User: The target is an acyl-CoA thioesterase from Thiomicrorhabdus, and the site is mostly a sheet surface where aromatic rings lie among charged side chains. How can a nanobody cover the rings while satisfying their polar neighbours?

Target sequence: MNTYSEIYTVQKSDLDFLGHVNNKSYLDWMEKLAWSHAVSVGIDKPLQRKLNRILAIYEHQMRYLASSYEGDRIALKTWVGKRIGCCQRERFFEFVRLSDNKTVFEANSIYVCITLDSHRPKKIPQEFIDPYFQNQAEI

Starting nanobody: QLQLVESGGGLVQAGGSMRLSCAASRNVVFNIAGWHRQAPGKQRELVAKIQSSWPTYADSVKGRFTISRDNTKNTVYLQMNSLKVEDTAVYYCAALDPGSNTVYWGQGTQVTVSS

A model of the two together, with the target as the first chain:
């Protein structure tokens, strides 16, 4: 599967009052990273409107494995899984601190494909599947 | 550049266990790492791969083999339990280099399962 990656440097605004990355900051990074990944493979707002389809968040399972601090350089990684039934797909996240290669956070999320106009579940169009797999060497 | 070195292979009796290790030559965070095997006269086949903590297994090894990795040691492991004669093969480590989008292969380690 293709992995999308960005390097992020932890900012002071990401921290809680104890000086650790706030748990909600990881969610913000997840959502931004997932959107950047989709756009990078051509799944953007015009395509969503054309197809009358969007993937909406159904569930996150988030695991906070180590604390992160201001100035830490984190590799933010995401990739998509296979379709689940007609209408759902899993997305995965791994955030790795570059100083010691330790995984500080991981998550998996379930998205459901819905129509933009009526918000009803619909089959994930192939145009939201195929682009994720076209440009990656596989093991 | 990036070199992968397998270790842990050898001779084992059917029903036994063996652990293979694969170490990277430099400090790198793998996107995906995995194990292939090639039995005599057969095509190389995927055994297991792992991305982060999420593994994928060939049907023939599910429930018997466990892949894991330790990024702090740049190492990937294959724990092989309940070994069968059919598991006899050369086992190759593979990893996808995040920078070059290139798969790197180890030289292989022989696993021989005797009846």
């Amino acid at each position: 599967m293709n992995t999308y990656s960005e390097i992020y440097t932890v900012q002071k605004s990401d921290l809680d009052f104890l000086g650790h990355v706030n748990n909600k900051s990881y969610l913000d990074w997840m959502e931004k990273l997932a959107w950047s990944h989709a756009v990078s493979v051509g799944i953007d707002k015009p395509l969503q409107r054309k197809l009358n389809r969007i993937l909406a968040i159904y569930e996150h399972q988030m695991r906070y494995l180590a604390s992160s601090y201001e100035g830490d350089r984190i590799a933010l990684k995401t990739w998509v899984g296979k379709r689940i039934g007609c209408c759902q797909r899993e997305r995965f996240f791994e955030f790795v601190r570059l100083s010691d290669n330790k995984t500080v956070f991981e998550a998996n999320s379930i998205y459901v494909c819905i129509t933009l106009d009526s918000h009803r579940p619909k089959k994930i169009p192939q145009e939201f599947i195929d682009p994720y797999f076209q440009n990656q060497a596989e093991i | 550049q990036l070199q992968l070195v397998e270790s842990g292979g050898g001779l084992v009796q059917a029903g036994g266990s063996m652990r293979l290790s694969c170490a990277a030559s430099r400090n790198v965070v793998f996107n995906i790492a995995g194990w292939h095997r090639q039995a005599p006269g057969k095509q190389r086949e995927l055994v297991a791969k792992i991305q982060s903590s999420w593994p994928t297994y060939a049907d023939s090894v599910k429930g018997r083999f466990t892949i894991s990795r330790d990024n702090t040691k740049n190492t990937v492991y294959l724990q092989m339990n309940s070994l069968k004669v059919e598991d006899t093969a050369v086992y190759y480590c593979a990893a996808l280099d995040p920078g070059s989008n290139t798969v790197y292969w180890g030289q292989g380690t022989q696993v021989t399962v005797s009846s």

Reply: It has to balance nonpolar packing against the cost of taking polar groups out of water. All structures and mutation effects here are inferred from predictions, not measured. Numbering is sequential along each chain and follows no antibody scheme. Each mutant is compared with the reference, the best design so far.

User: Rate binder asparagine 27 to serine together with glutamine 51 to glutamate.

Reply: Beneficial, the prediction suggests. In CDR1, position 27 gives up its hydrogen bond to target Asn101. In CDR2, position 51 trades a hydrogen bond to target Thr3 for one to Trp79, and now lies against Phe92 as well as Trp79. A carboxylate suits the indole NH, but the pose also shifts, and this pair alone cannot assign credit. Both mutations enter the reference.

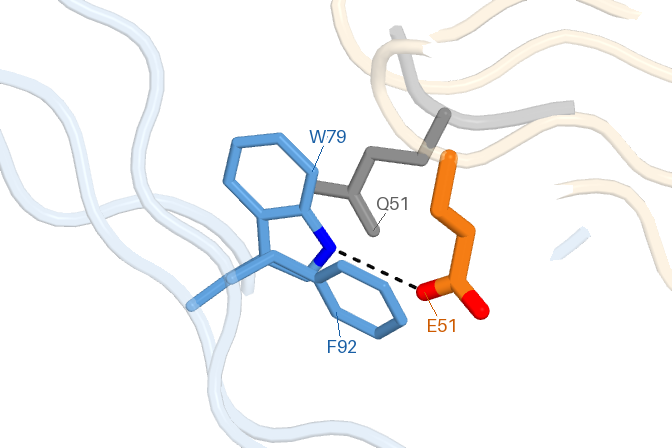
Glutamine 51 to glutamate in the new pose, with the old side chain overlaid in gray, the new one orange, and target Trp79 and Phe92 blue. These views use one predicted model apiece and draw its polar contacts as dashes; the description keeps to bonds found in a majority of the models.

User: Does the alanine 33 to leucine mutant bind more tightly than the reference?

Reply: No, predicted binding is far weaker. Ala33 in CDR1 only grazes Ile139, the target's last residue, and with leucine the binder cannot be placed reliably. There may be too little room for a larger side chain, so alanine stays.

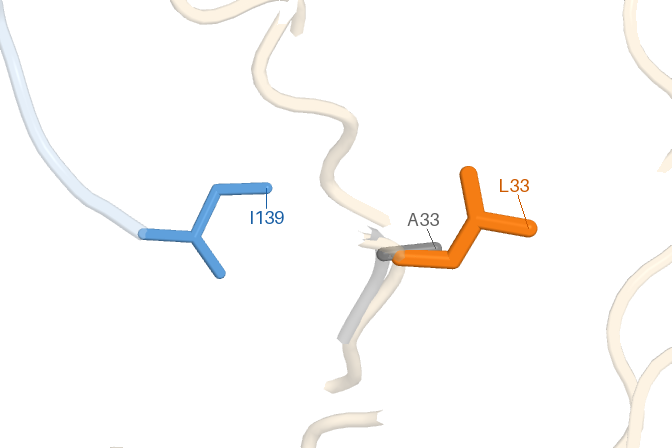
Alanine 33 to leucine on the earlier pose, with target Ile139.

User: Is tryptophan 54 to isoleucine an improvement?

Reply: No, it is a large predicted step backward. Trp54 in CDR2 hydrogen-bonds to target Gln61 and rests against Arg63, Phe92, Glu106, Ala107 and Asn108. The mutant has no dependable pose, plausibly because isoleucine can neither span that patch nor donate the bond.

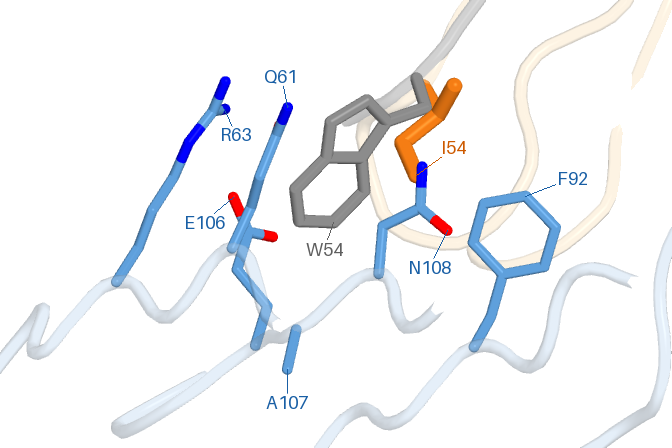
Tryptophan 54 to isoleucine on the earlier pose, with target Gln61, Arg63 and Phe92.

User: Does changing serine 27 to asparagine lose affinity?

Reply: No, it gains predicted affinity and is carried forward. Either residue only brushes target Asn101, so local contacts don't explain the gain. Elsewhere, binder Trp54 adds packing against target Gln61, and binder Leu96 against target Thr3. The reference now differs from the start only by Glu51, which isolates that mutation as favorable.

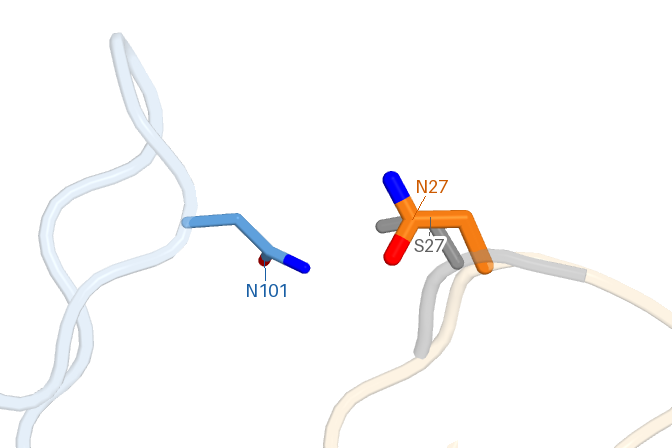
Serine 27 to asparagine, with target Asn101.

User: Good or bad for binding: asparagine 31 to phenylalanine plus tryptophan 54 to phenylalanine?

Reply: Very bad, as modelled. Asn31 in CDR1 sits against target Trp79 and hydrogen-bonds to Glu94, while binder Trp54 bonds to target Gln61. Phenylalanine side chains can make neither bond, and no trustworthy complex emerges. The two effects can't be separated, and neither mutation is kept.

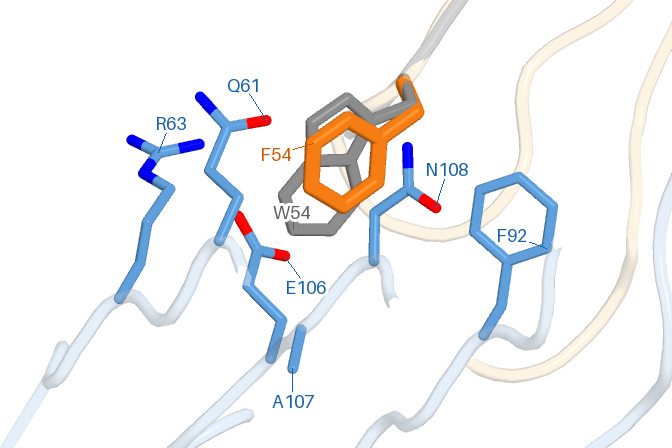
Tryptophan 54 to phenylalanine on the earlier pose, with target Gln61, Phe92 and Asn108.

User: How would you rate glycine 34 to leucine with serine 53 to tryptophan?

Reply: Most likely very harmful, by the prediction. Gly34 in CDR1 scarcely reaches target Ile139, and Ser53 in CDR2 hydrogen-bonds to target Glu106. The mutant's placement is uncertain. Both mutations add considerable bulk, so crowding at either could be responsible.

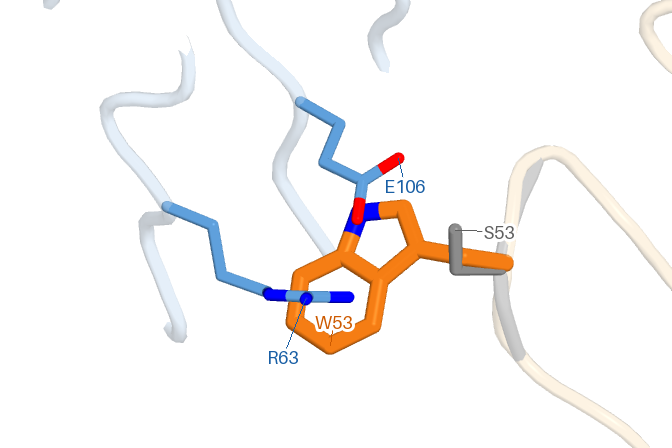
Serine 53 to tryptophan on the earlier pose, with target Arg63 and Glu106.

User: Is binding tighter with glutamate 51 to glutamine and tryptophan 54 to phenylalanine?

Reply: No, it is computed to be much weaker, with no reliable pose. Binder Glu51 bonds to target Trp79 but lies near the like charge of Glu90. Glutamine would ease that repulsion, yet it fares worse in the starting design. Phenylalanine also removes the binder's indole at 54, so both mutations may contribute.

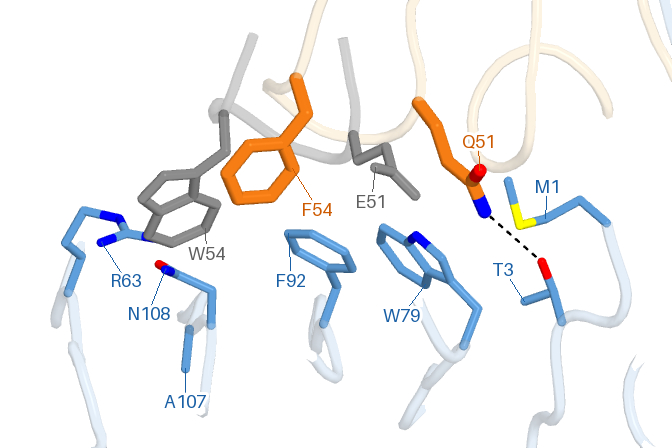
Glutamate 51 to glutamine and tryptophan 54 to phenylalanine, with target Thr3, Arg63, Trp79 and Phe92.

User: Does serine 53 to arginine improve on the reference?

Reply: No, it is predicted to fall far behind. Arginine might seem a natural partner for target Glu106, but the serine's hydrogen bond gives way to no convincing arrangement. Its length may not fit, or nearby target Arg63 may repel it.

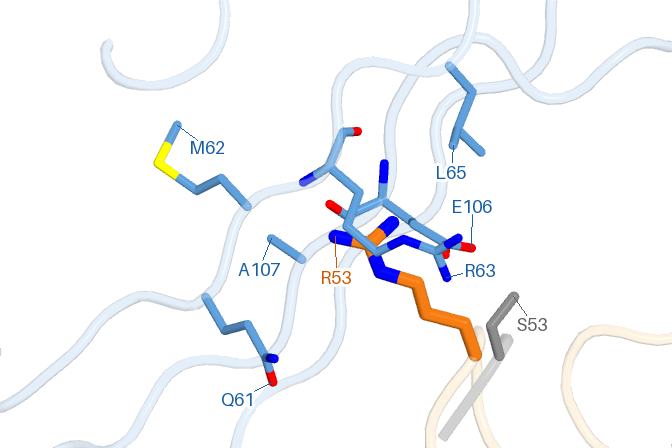
Serine 53 to arginine on the earlier pose, with target Arg63, Leu65 and Glu106.

User: Is affinity lost with glutamate 51 to valine and serine 53 to lysine?

Reply: Yes, a large loss is expected, and the binding geometry is unresolved. Valine cannot accept the hydrogen bond from target Trp79, and lysine replaces the short hydroxyl serving target Glu106 with a long charged chain. Either could account for the result.

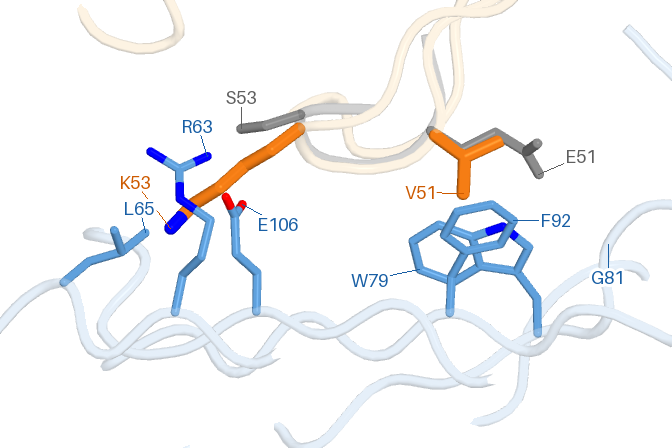
Glutamate 51 to valine and serine 53 to lysine on the earlier pose, with target Trp79, Phe92 and Glu106.

User: Is tryptophan 54 to leucine good or bad for binding?

Reply: Bad, by a wide predicted margin. Like isoleucine, leucine leaves the binder without a settled pose. Hydrophobicity alone apparently cannot replace a broad ring that covers the patch around target Phe92 and bonds to Gln61.

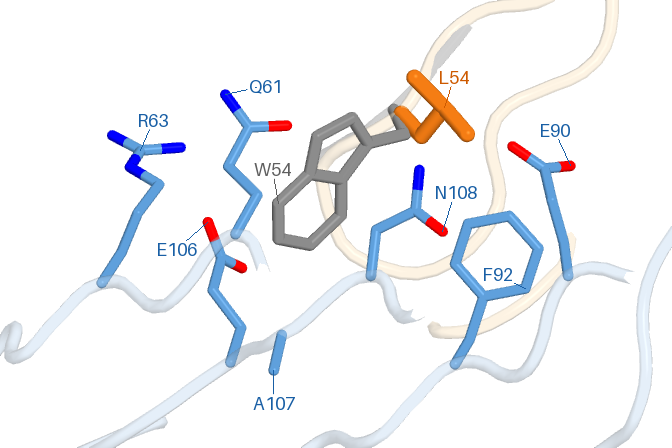
Tryptophan 54 to leucine on the earlier pose, with target Gln61, Arg63 and Phe92.

User: Rate serine 53 to histidine.

Reply: Strongly harmful, according to the prediction. Histidine could in principle take over the hydrogen bond to target Glu106, yet no credible docking results. Since it is largely neutral and fares poorly like arginine, size seems a better common explanation than charge.

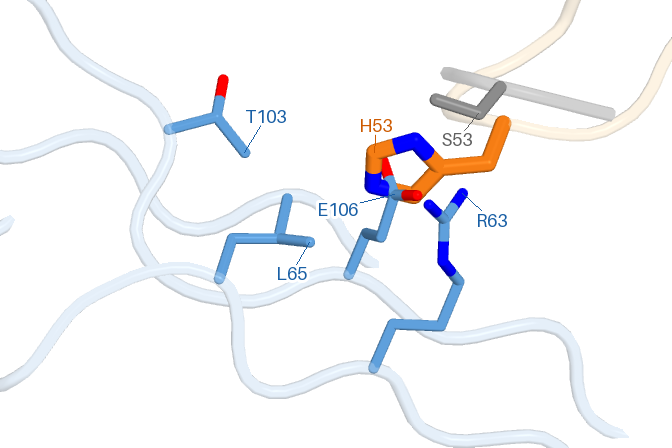
Serine 53 to histidine on the earlier pose, with target Arg63, Thr103 and Glu106.

User: Does the proline 98 to asparagine mutant hold the target more tightly?

Reply: Yes, its modelled binding is tighter, and it becomes the reference. Pro98 in CDR3 hardly meets target Lys77, whereas Asn98 hydrogen-bonds to it through the backbone. Binder Asn31 also gains a bond to that lysine, while binder Asn101 loses one to the backbone of target Thr3. Removing the proline ring may let the loop adjust, so the gain need not come from the new amide.

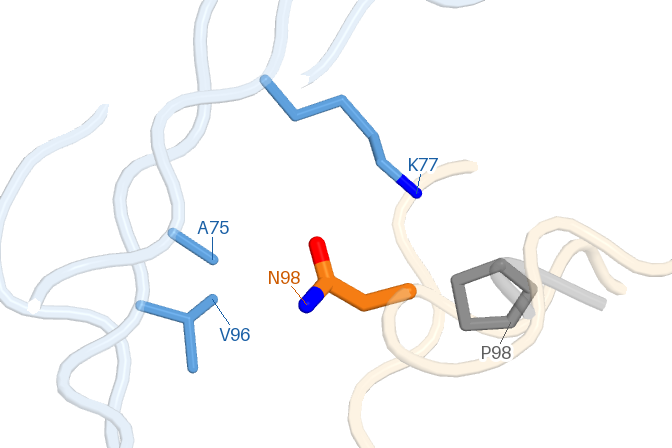
Proline 98 to asparagine, with target Ala75, Lys77 and Val96.

User: Is isoleucine 32 to phenylalanine with tryptophan 54 to lysine an improvement?

Reply: No, it is a major computed setback, with no well-defined complex. Ile32 in CDR1 touches both Trp79 and Ile139 of the target, where phenylalanine may fit poorly. Lysine replaces the indole with a positive charge near target Arg63. Changing 54 alone can do this much damage, so the mutant says little about 32.

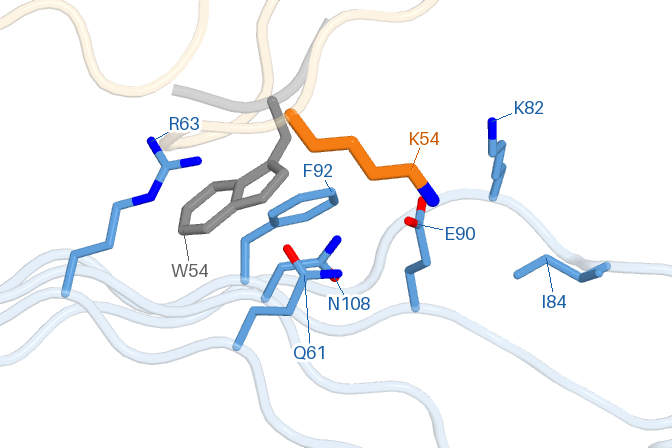
Tryptophan 54 to lysine on the earlier pose, with target Arg63, Glu90 and Phe92.

User: Does valine 28 to aspartate cost affinity?

Reply: Yes, predicted affinity drops sharply. Val28 in CDR1 only skims target Asn101, while aspartate forms a salt bridge with target Lys77. Other contacts appear too, including a hydrogen bond from binder Ser52 to target Glu94. However, binder Val29 loses its packing against target Val96 and Asn101, and framework Arg69 loses its salt bridge to target Glu106. The new pairing seems to cost more than it brings, and valine stays.

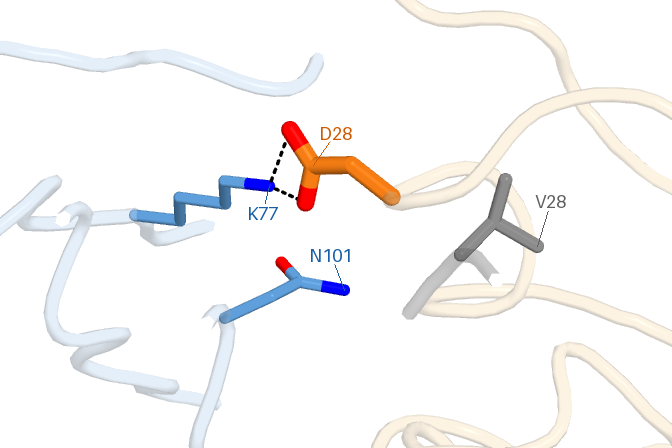
Valine 28 to aspartate, with target Lys77 and Asn101.

User: Good or bad: isoleucine 32 to methionine plus tryptophan 54 to glutamate?

Reply: Very bad in the prediction, which leaves the pose in doubt. Methionine puts a more flexible chain beside target Trp79 and Ile139. Glutamate gives up the ring's packing and brings negative charge near target Glu90 and Glu106. Losing tryptophan could suffice, though neither mutation is isolated.

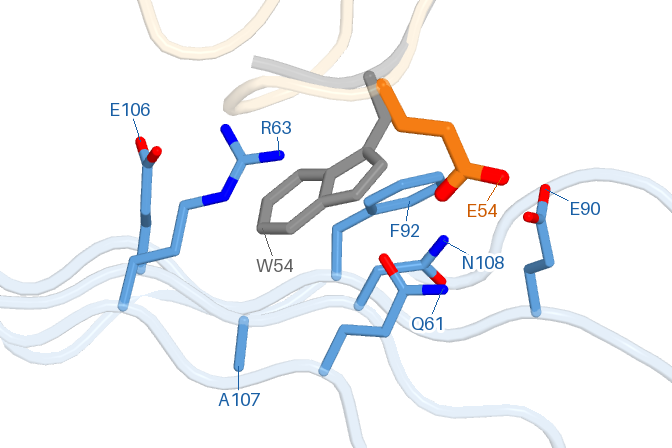
Tryptophan 54 to glutamate on the earlier pose, with target Glu90, Phe92 and Glu106.

User: How does asparagine 31 to glutamine rate?

Reply: It is expected to be very harmful. Binder Asn31 hydrogen-bonds to both Lys77 and Glu94 of the target. Glutamine lies against these and Trp79, but keeps only the Glu94 bond. Binder Lys49 and Ala94 also lose contact with target Ile139, and binder Arg69 loses its bridge to target Glu106. One extra methylene may push the surfaces out of register.

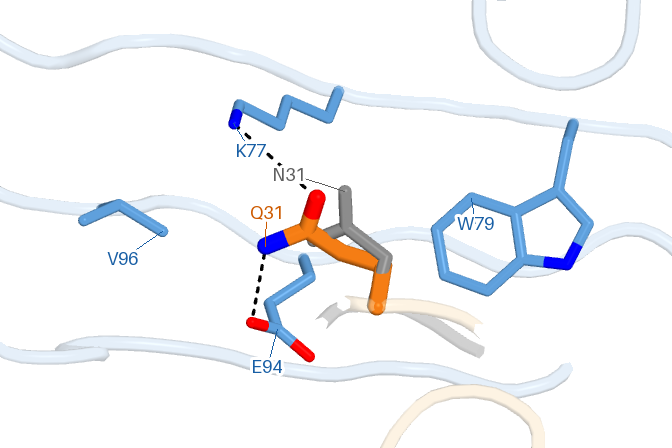
Asparagine 31 to glutamine, with target Lys77, Trp79, Glu94 and Val96.

User: Which design ranks highest, and what does this target want from a binder?

Reply: The best carries glutamine 51 to glutamate and proline 98 to asparagine. Its interface is confidently modelled, and its predicted binding is far better than the start's.

Its sequence is: QLQLVESGGGLVQAGGSMRLSCAASRNVVFNIAGWHRQAPGKQRELVAKIESSWPTYADSVKGRFTISRDNTKNTVYLQMNSLKVEDTAVYYCAALDNGSNTVYWGQGTQVTVSS

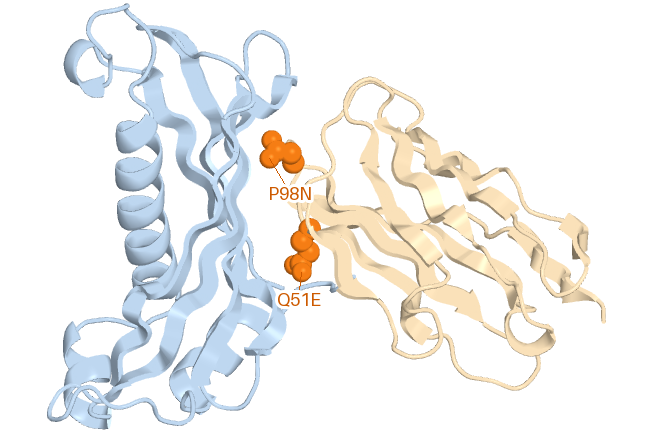
The whole final complex, with the target pale blue, the binder pale orange, and the side chains that differ from the start as orange spheres.

In CDR2, the predictions favor tryptophan at 54 to cover the patch around target Phe92 and bond to Gln61, a small serine at 53 for target Glu106, and glutamate at 51 for target Trp79, despite nearby Glu90. They favor a short amide at binder 31 linking target Lys77 and Glu94, and asparagine over proline at binder 98.

Around these, binder Val29 meets target Val96, binder Ile32, His36, Lys49, Ala94 and Val103 gather around target Ile139, and binder Arg69 pairs with target Glu94 and Glu106, although no single mutant tests those roles.

The predictions argue against replacing the binder's Trp54, enlarging positions 31, 33 or 53, or placing aspartate at 28, where a new salt bridge comes with the loss of existing contacts.